Interviewer: The target is a VOC domain-containing protein: MTGTTGSTGSTNAGPANPGSGPVGALGTVAFDCPDPRALGEFYAAVLGGKLAIDDDEADWVDLHLDGGRRLSFQQAQDWAPPTWPGGDRPQQAHVDVEVPDLDAAEKRVLALGARKTEYQPGTTFRVFLDPVGHPFCLCAC

The starting nanobody is: QLQLVESGGGLVQAGGSMRLSCAASRNIGKYHMGWHRQAPGKQRELVAKIGGDIADYADSVKGRFTISRDNTKNTVYLQMNSLKVEDTAVYYCAAILPRSLNQYWGQGTQVTVSS

Predicted structure:
Amino acid sequence: MTGTTGSTGSTNAGPANPGSGPVGALGTVAFDCPDPRALGEFYAAVLGGKLAIDDDEADWVDLHLDGGRRLSFQQAQDWAPPTWPGGDRPQQAHVDVEVPDLDAAEKRVLALGARKTEYQPGTTFRVFLDPVGHPFCLCAC
Amino acid sequence: QLQLVESGGGLVQAGGSMRLSCAASRNIGKYHMGWHRQAPGKQRELVAKIGGDIADYADSVKGRFTISRDNTKNTVYLQMNSLKVEDTAVYYCAAILPRSLNQYWGQGTQVTVSS
């Protein structure tokens, strides 16, 4: 090894000056689910990318997407899906999938195990539930 | 935050017509707009929506109701023709941004269709 490294922190390690710039970099956005592998496989089929699974009982699964982006799926005991529209367990975050053709994309997500919600407030986007009940959108926006 | 105020409701005889208005507190061009109704003892249902230049309707009102908007007045309309007693409900205006799951709601306006 050369023994001389130009900086001690790469952009992934070094913070900005105190009081300026961001505190850190986005690592992931994580969704609760009963089965991280199964939900990860669903979103891999929808979005592409590569699943990172450490073991068969994975209670955490990462989906690595293009551009350094990441989604993750973490195991939750006593899982209950959010409710939408309205209800006792309001959703607080959702995936938005940009698609060129809503009709074609709808057929594909339904075949993968999504369910289309009865309530559809938009015209250029459509709301679905993933296999465990998280709402998500397909958008020809 | 966006505020929506409905007007134009009231009493009308079956077979008649009525136009509802929904005034928004700011520009509505980027929102998808909708009209919902809730009849006594029933769940609220979407009857018409408009987003981009696309309008769509519940089967029960197709051919009788027309949604439109006037961006210069920040107003959405529901023209209701050939009204039936079963159209009696409180009508609500709603707005949602594309790809959003969170809606804004008006307070509602009563429409009563008498036989």
């Amino acid at each position: 090894m050369t023994g001389t490294t130009g900086s001690t922190g790469s952009t992934n390690a070094g913070p900005a000056n105190p009081g300026s710039g961001p505190v850190g970099a986005l690592g992931t956005v994580a969704f609760d689910c009963p089965d991280p592998r199964a939900l990860g496989e669903f979103y891999a089929a929808v979005l592409g990318g590569k699943l990172a699974i450490d073991d068969d009982e994975a209670d955490w699964v990462d989906l690595h997407l293009d551009g350094g982006r990441r989604l993750s799926f973490q195991q939750a005991q006593d899982w209950a899906p959010p409710t939408w529209p309205g209800g006792d367990r309001p959703q607080q975050a959702h995936v938005d999938v940009e698609v060129p053709d809503l009709d074609a994309a709808e057929k594909r997500v339904l075949a993968l195990g999504a369910r289309k919600t009865e309530y559809q407030p938009g015209t250029t986007f459509r709301v679905f539930l993933d296999p465990v009940g998280h709402p998500f959108c397909l958008c020809a926006c | 935050q966006l505020q929506l105020v409905e007007s134009g409701g009231g009493l009308v005889q079956a077979g008649g017509s009525m136009r509802l208005s929904c005034a928004a507190s700011r520009n509505i061009g980027k929102y998808h707009m909708g009209w919902h109704r809730q009849a006594p003892g029933k769940q609220r249902e979407l009857v018409a929506k408009i987003g981009g230049d696309i309008a769509d309707y519940a089967d029960s009102v197709k051919g009788r109701f027309t949604i439109s908007r006037d961006n210069t007045k920040n107003t959405v309309y529901l023209q209701m023709n050939s009204l039936k007693v079963e159209d009696t409900a409180v009508y609500y205006c709603a707005a949602i941004l594309p790809r959003s799951l969170n809606q804004y709601w008006g307070q509602g306006t009563q429409v009563t269709v008498s036989s």

Designer: All structures and binding outcomes here are predicted, not measured.

Interviewer: Numbering sequentially along each chain, the first round changes the binder's CDR3 with Asn102→Asp. What happens?

Designer: Predicted affinity rises, and this becomes the current lead. Asn102 only grazes target Gln91, and the aspartate makes no lasting contact, so the contacts don't explain the gain.

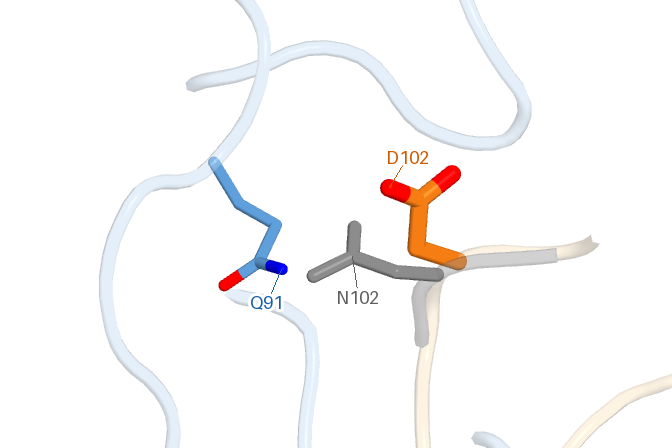
Asn102→Asp, with the old side chain gray, the new one orange and target Gln91 blue. These views use one predicted model apiece and draw its polar contacts as dashes; the text follows the consensus of the predictions, so the two can differ.

Interviewer: And Gln103→Glu, next door?

Designer: Predicted affinity holds level, so glutamine stays. Both residues hydrogen-bond to target Tyr119 and rest against it, suggesting that a similar shape can serve despite the added charge.

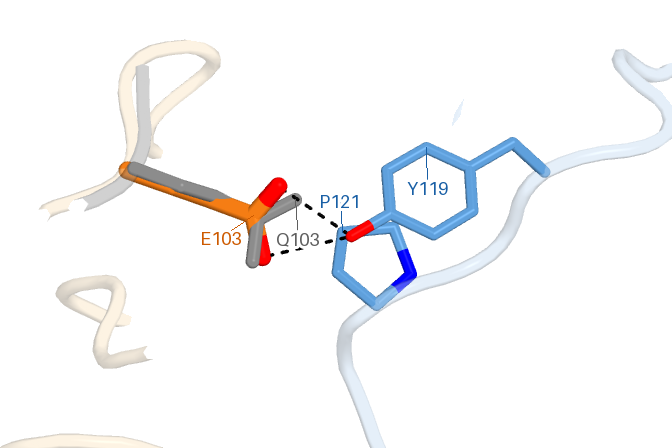
Gln103→Glu beside target Tyr119 and Pro121.

Interviewer: What about Arg99→Asn, also in CDR3?

Designer: There is little change in predicted affinity, and the lead stands. Salt bridges to target Asp96 and Glu98 go, while the backbone hydrogen bond to His94 and packing against Asp96 and Cys139 remain. The salt bridges appear dispensable.

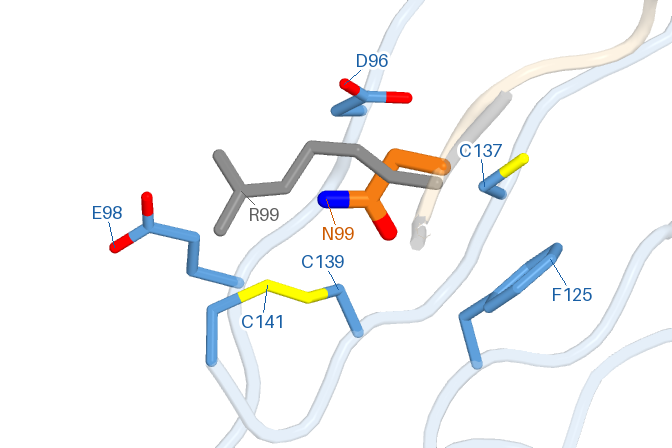
Arg99→Asn near target Asp96, Glu98 and Cys139.

Interviewer: How does Gln103→Tyr fare?

Designer: Predicted affinity falls sharply. Glutamine hydrogen-bonds to target Tyr119, whereas this variant cannot be placed reliably. The bulky ring may fit poorly there.

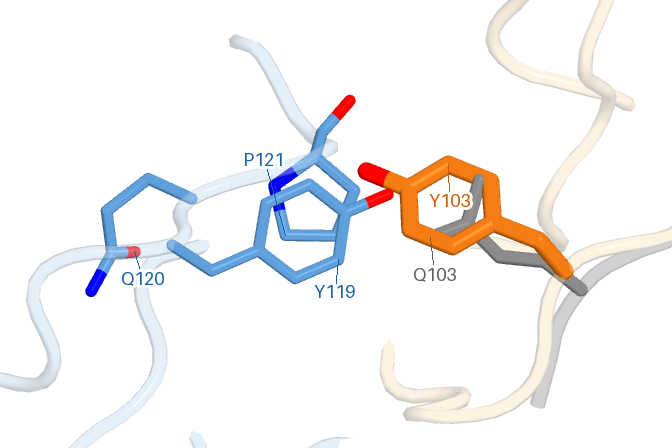
Gln103→Tyr laid onto the earlier pose, with target Tyr119, Gln120 and Pro121.

Interviewer: In CDR2, what does Lys49→Gln do?

Designer: It brings a steep fall in predicted affinity, with no dependable binding pose. Lys49 hydrogen-bonds to the backbone of target Gln120 and Gly122 and lies against Gly122 and Thr123. Shorter, neutral glutamine probably cannot replace a charged amine reaching toward backbone carbonyls.

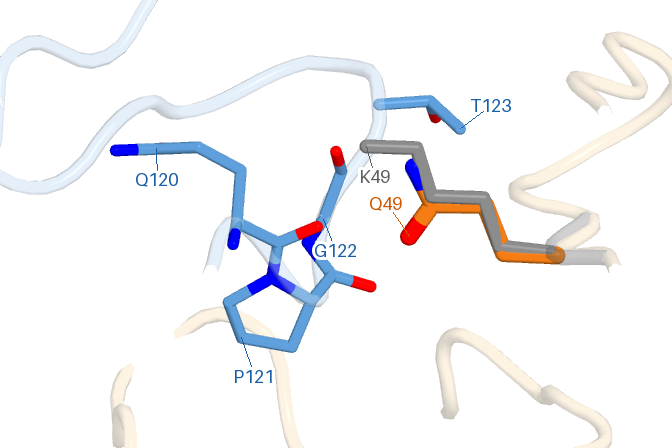
Lys49→Gln overlaid on the earlier pose, with target Gln120 through Thr123.

Interviewer: Back in CDR3, Leu101→Ile?

Designer: Predicted affinity falls, so leucine stays. It nestles among target Trp84, Gln91, His94, Val127, Pro135 and Cys137, with a backbone hydrogen bond to Trp84. Isoleucine keeps all that and adds Phe136, so lost contacts are no explanation. Perhaps branching nearer the backbone suits this pocket less well.

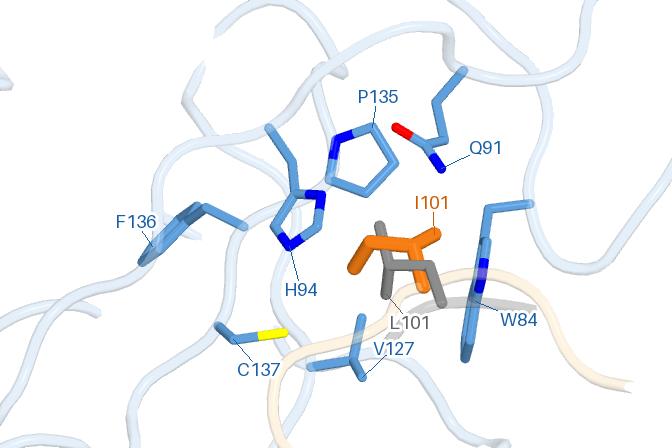
Leu101→Ile among target Trp84, Val127, Pro135 and Phe136.

Interviewer: What comes of His32→Asp in CDR1?

Designer: Predicted affinity is about the same, and the change is not kept. Aspartate holds on to target Gly122 and hydrogen-bonds to Thr123, but gives up histidine's contacts with Thr124 and Phe125. Binder Ile54 also stops packing against Thr123. An added hydrogen bond to that threonine may offset the losses.

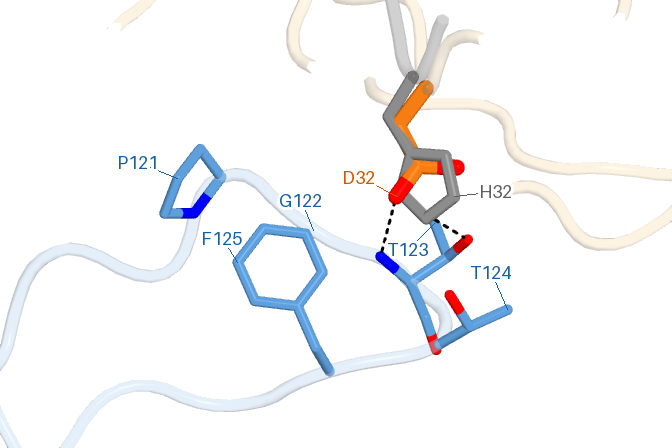
His32→Asp beside target Gly122 through Phe125.

Interviewer: And Arg99→Ile?

Designer: Predicted affinity falls a long way, and no clear pose emerges. Arginine and asparagine both allow a backbone hydrogen bond to target His94. Isoleucine's branching may hinder the loop shape that bond needs.

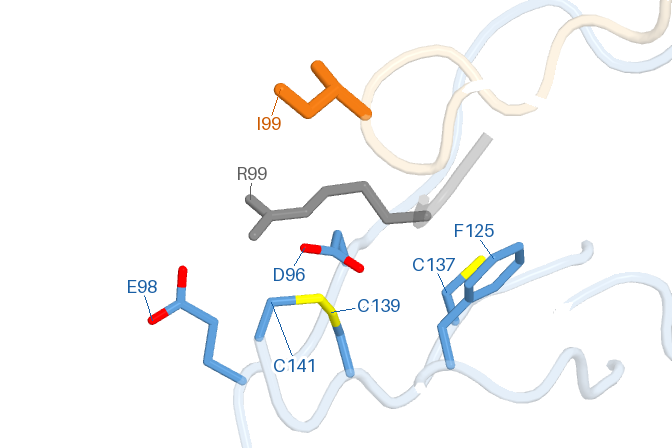
Arg99→Ile placed on the earlier pose, near target Asp96, Glu98 and Cys139.

Interviewer: What happens with Leu101→Gln?

Designer: The fall in predicted affinity is large, and the binder's placement becomes uncertain. Leucine's pocket, by target Trp84, Val127 and Pro135, is largely nonpolar, so burying an amide there is probably costly.

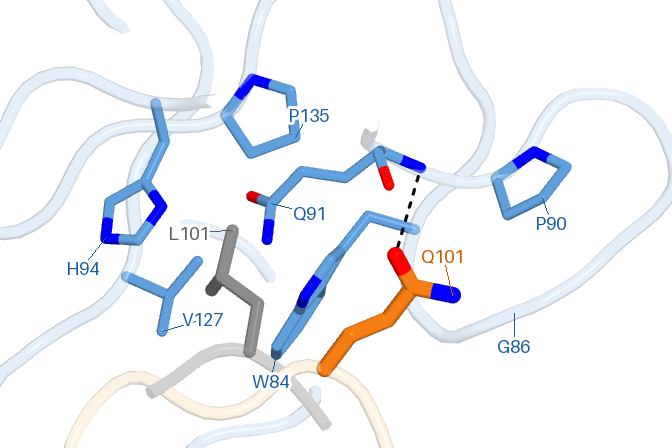
Leu101→Gln with target Trp84, Gln91, His94 and Val127.

Interviewer: How about His32→Asn?

Designer: Predicted affinity rises, making this the current lead, with Asp102 carried along. Asparagine packs less widely than histidine but still touches target Gly122 and Phe125, and it hydrogen-bonds to both backbone and side chain of Thr123 and Thr124. Binder Ile54 gains a backbone hydrogen bond to Thr123 too. A compact amide, able to donate and accept, seems well matched to this loop.

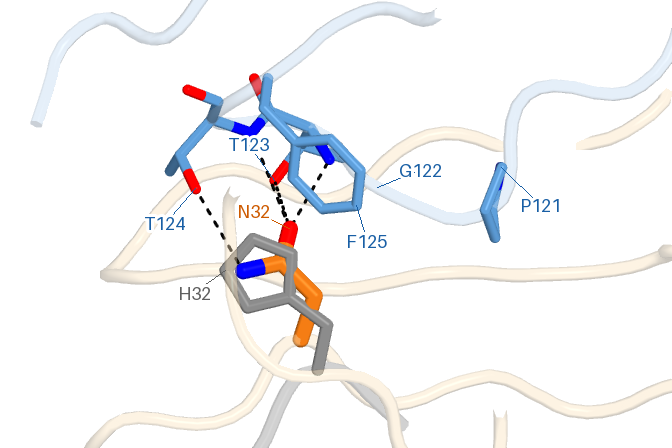
His32→Asn alongside target Gly122, Thr123, Thr124 and Phe125.

Interviewer: What does Ser100→Phe do in CDR3?

Designer: Predicted affinity falls, and serine stays. Serine just brushes target Phe125 and Cys137, and phenylalanine only skims Phe125. The ring seems to add hydrophobic bulk with nowhere to bury it.

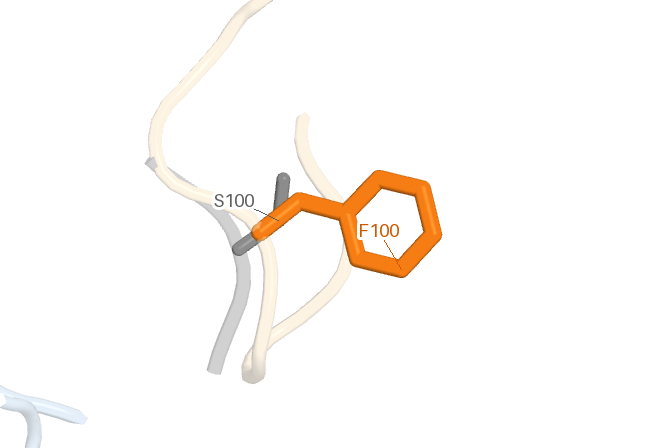
Ser100→Phe, with no target residue close enough to draw.

Interviewer: And Leu101→Lys?

Designer: Here predicted affinity falls heavily. Lysine forms a salt bridge with target Asp96 and a hydrogen bond to His94, but abandons Trp84, Val127 and Pro135. Binder Arg99 loses its salt bridges, and binder Leu46 its contact with target Tyr119. The new polar contacts apparently cannot make up for the vacated pocket.

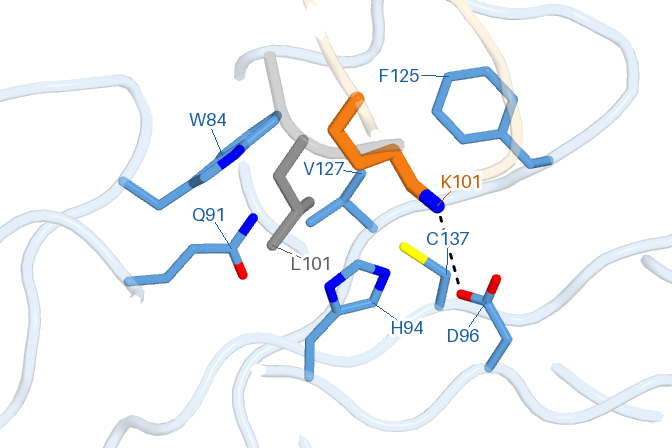
Leu101→Lys with target Trp84, His94, Asp96 and Phe125.

Interviewer: What about the opposite charge, Leu101→Asp?

Designer: Predicted affinity again falls steeply, this time without a trustworthy pose. Short, charged aspartate is probably a poor substitute for leucine against target Trp84 and Val127.

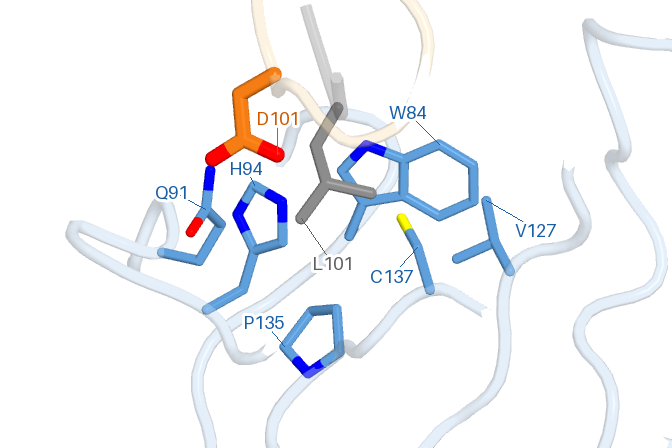
Leu101→Asp laid onto the earlier pose, among target Trp84, Val127 and Pro135.

Interviewer: How does Asn32→Gln compare with the current lead?

Designer: Predicted affinity falls, so asparagine remains. The hydrogen bond to the backbone of target Thr124 disappears, as does binder Ile54's bond to Thr123. Binder Leu46 and Pro98 also lose their packing against target Tyr119 and Phe125, respectively. The extra methylene may nudge the surfaces out of register.

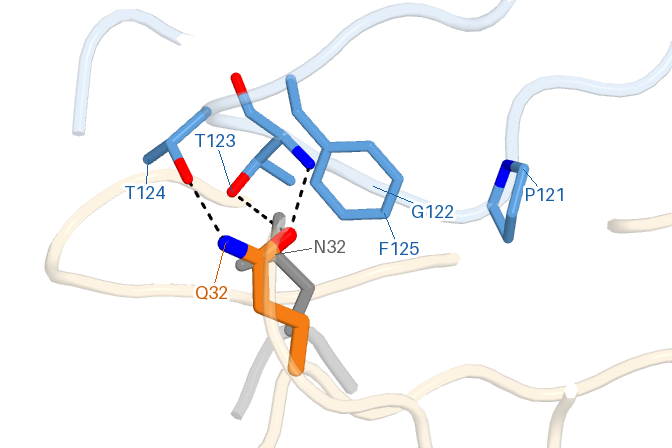
Asn32→Gln beside target Thr123, Thr124 and Phe125.

Interviewer: In CDR2, what about Gly51→His?

Designer: A large fall in predicted affinity follows, and the pose is unresolved. Gly51's backbone hydrogen-bonds to target Thr123, an approach that may leave no room for a ring.

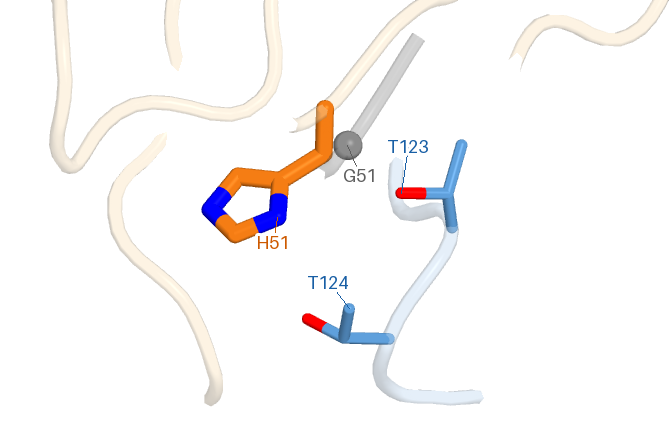
Gly51→His near target Thr123 and Thr124.

Interviewer: And Gln103→Phe?

Designer: Predicted affinity falls, and glutamine is retained. The ring touches target Tyr119 and Pro121, as glutamine does, and reaches Trp84, but cannot keep the hydrogen bond to Tyr119. Taken with glutamate and tyrosine, this suggests a preference for a slender polar side chain.

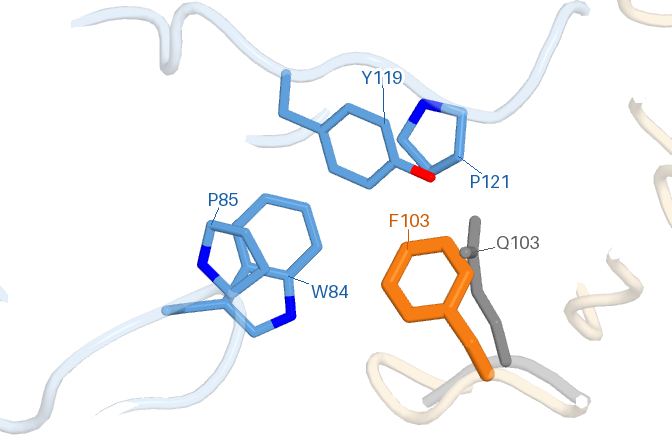
Gln103→Phe with target Trp84, Tyr119 and Pro121.

Interviewer: What comes of Arg99→Gly?

Designer: Predicted affinity rises, and glycine joins the current lead. The salt bridges to target Asp96 and Glu98 vanish, along with packing against Asp96, Cys139 and Cys141, leaving just the backbone hydrogen bond to His94. Contacts alone don't explain this. The loop may need a backbone conformation that is easy for glycine, tolerable for arginine and asparagine, and hard for isoleucine.

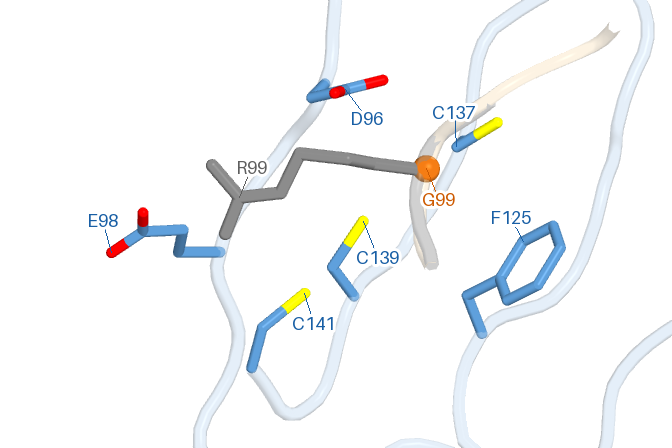
Arg99→Gly near target Asp96, Glu98, Cys139 and Cys141.

Interviewer: What does Lys49→Gln do on this lead?

Designer: Predicted affinity falls sharply, as before, with no reliable pose, so lysine stays. Its hydrogen bonds to the backbone of target Gln120 and Gly122 seem to matter in both settings.

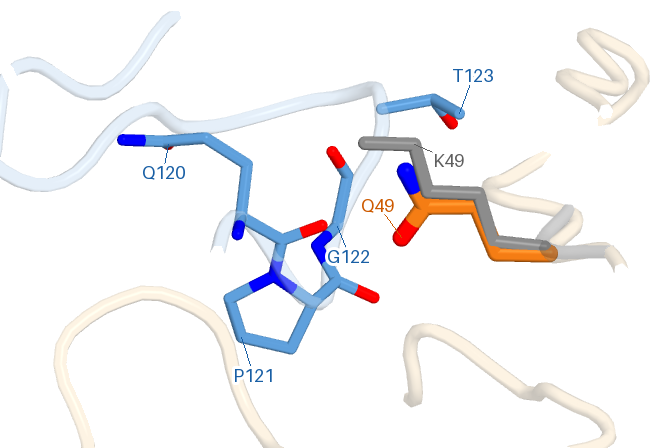
Lys49→Gln superimposed on the earlier pose, with target Gln120 through Thr123.

Interviewer: Which design is best overall?

Designer: The one combining His32→Asn, Arg99→Gly and Asn102→Asp. Its predicted affinity is far above the start's, and its interface is modelled with confidence. Its sequence is: QLQLVESGGGLVQAGGSMRLSCAASRNIGKYNMGWHRQAPGKQRELVAKIGGDIADYADSVKGRFTISRDNTKNTVYLQMNSLKVEDTAVYYCAAILPGSLDQYWGQGTQVTVSS

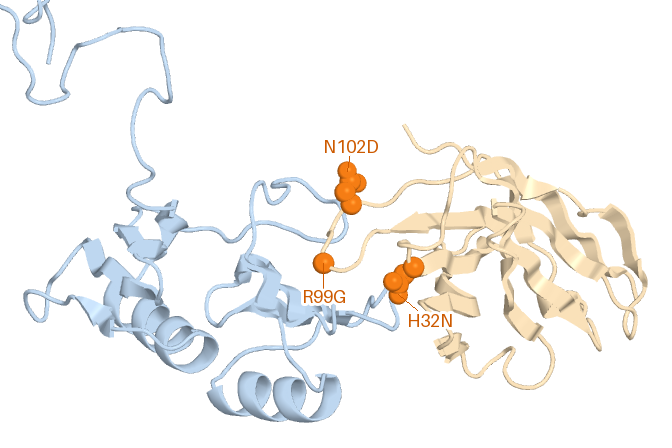
The final complex, target pale blue and binder pale orange, with side chains that differ from the start as orange spheres.

Interviewer: So what does this target want from a binder?

Designer: The predictions favor a grip on two places. One is the pocket around target Trp84, Val127 and Pro135, where binder Leu101 outperforms every replacement tried, even isoleucine.

The other is the target stretch from Tyr119 to Phe125. The binder hydrogen-bonds to it through a short amide at 32, lysine at 49, a slender polar residue at 103, and the backbones of Gly51 and Ile54. Framework His36 and Leu46 meet target Tyr119, while binder Ile96 and Pro98 give nonpolar cover to target Phe125. Elsewhere in CDR3, glycine is favored at 99 and aspartate at 102, though neither gain traces to a new contact.

The predictions disfavor polar or charged residues at binder position 101, isoleucine at 99, glutamine at 32 or 49, and the rings tried at 51, 100 and 103. On this surface, they appear to reward close fit and well-placed hydrogen bonds more than salt bridges.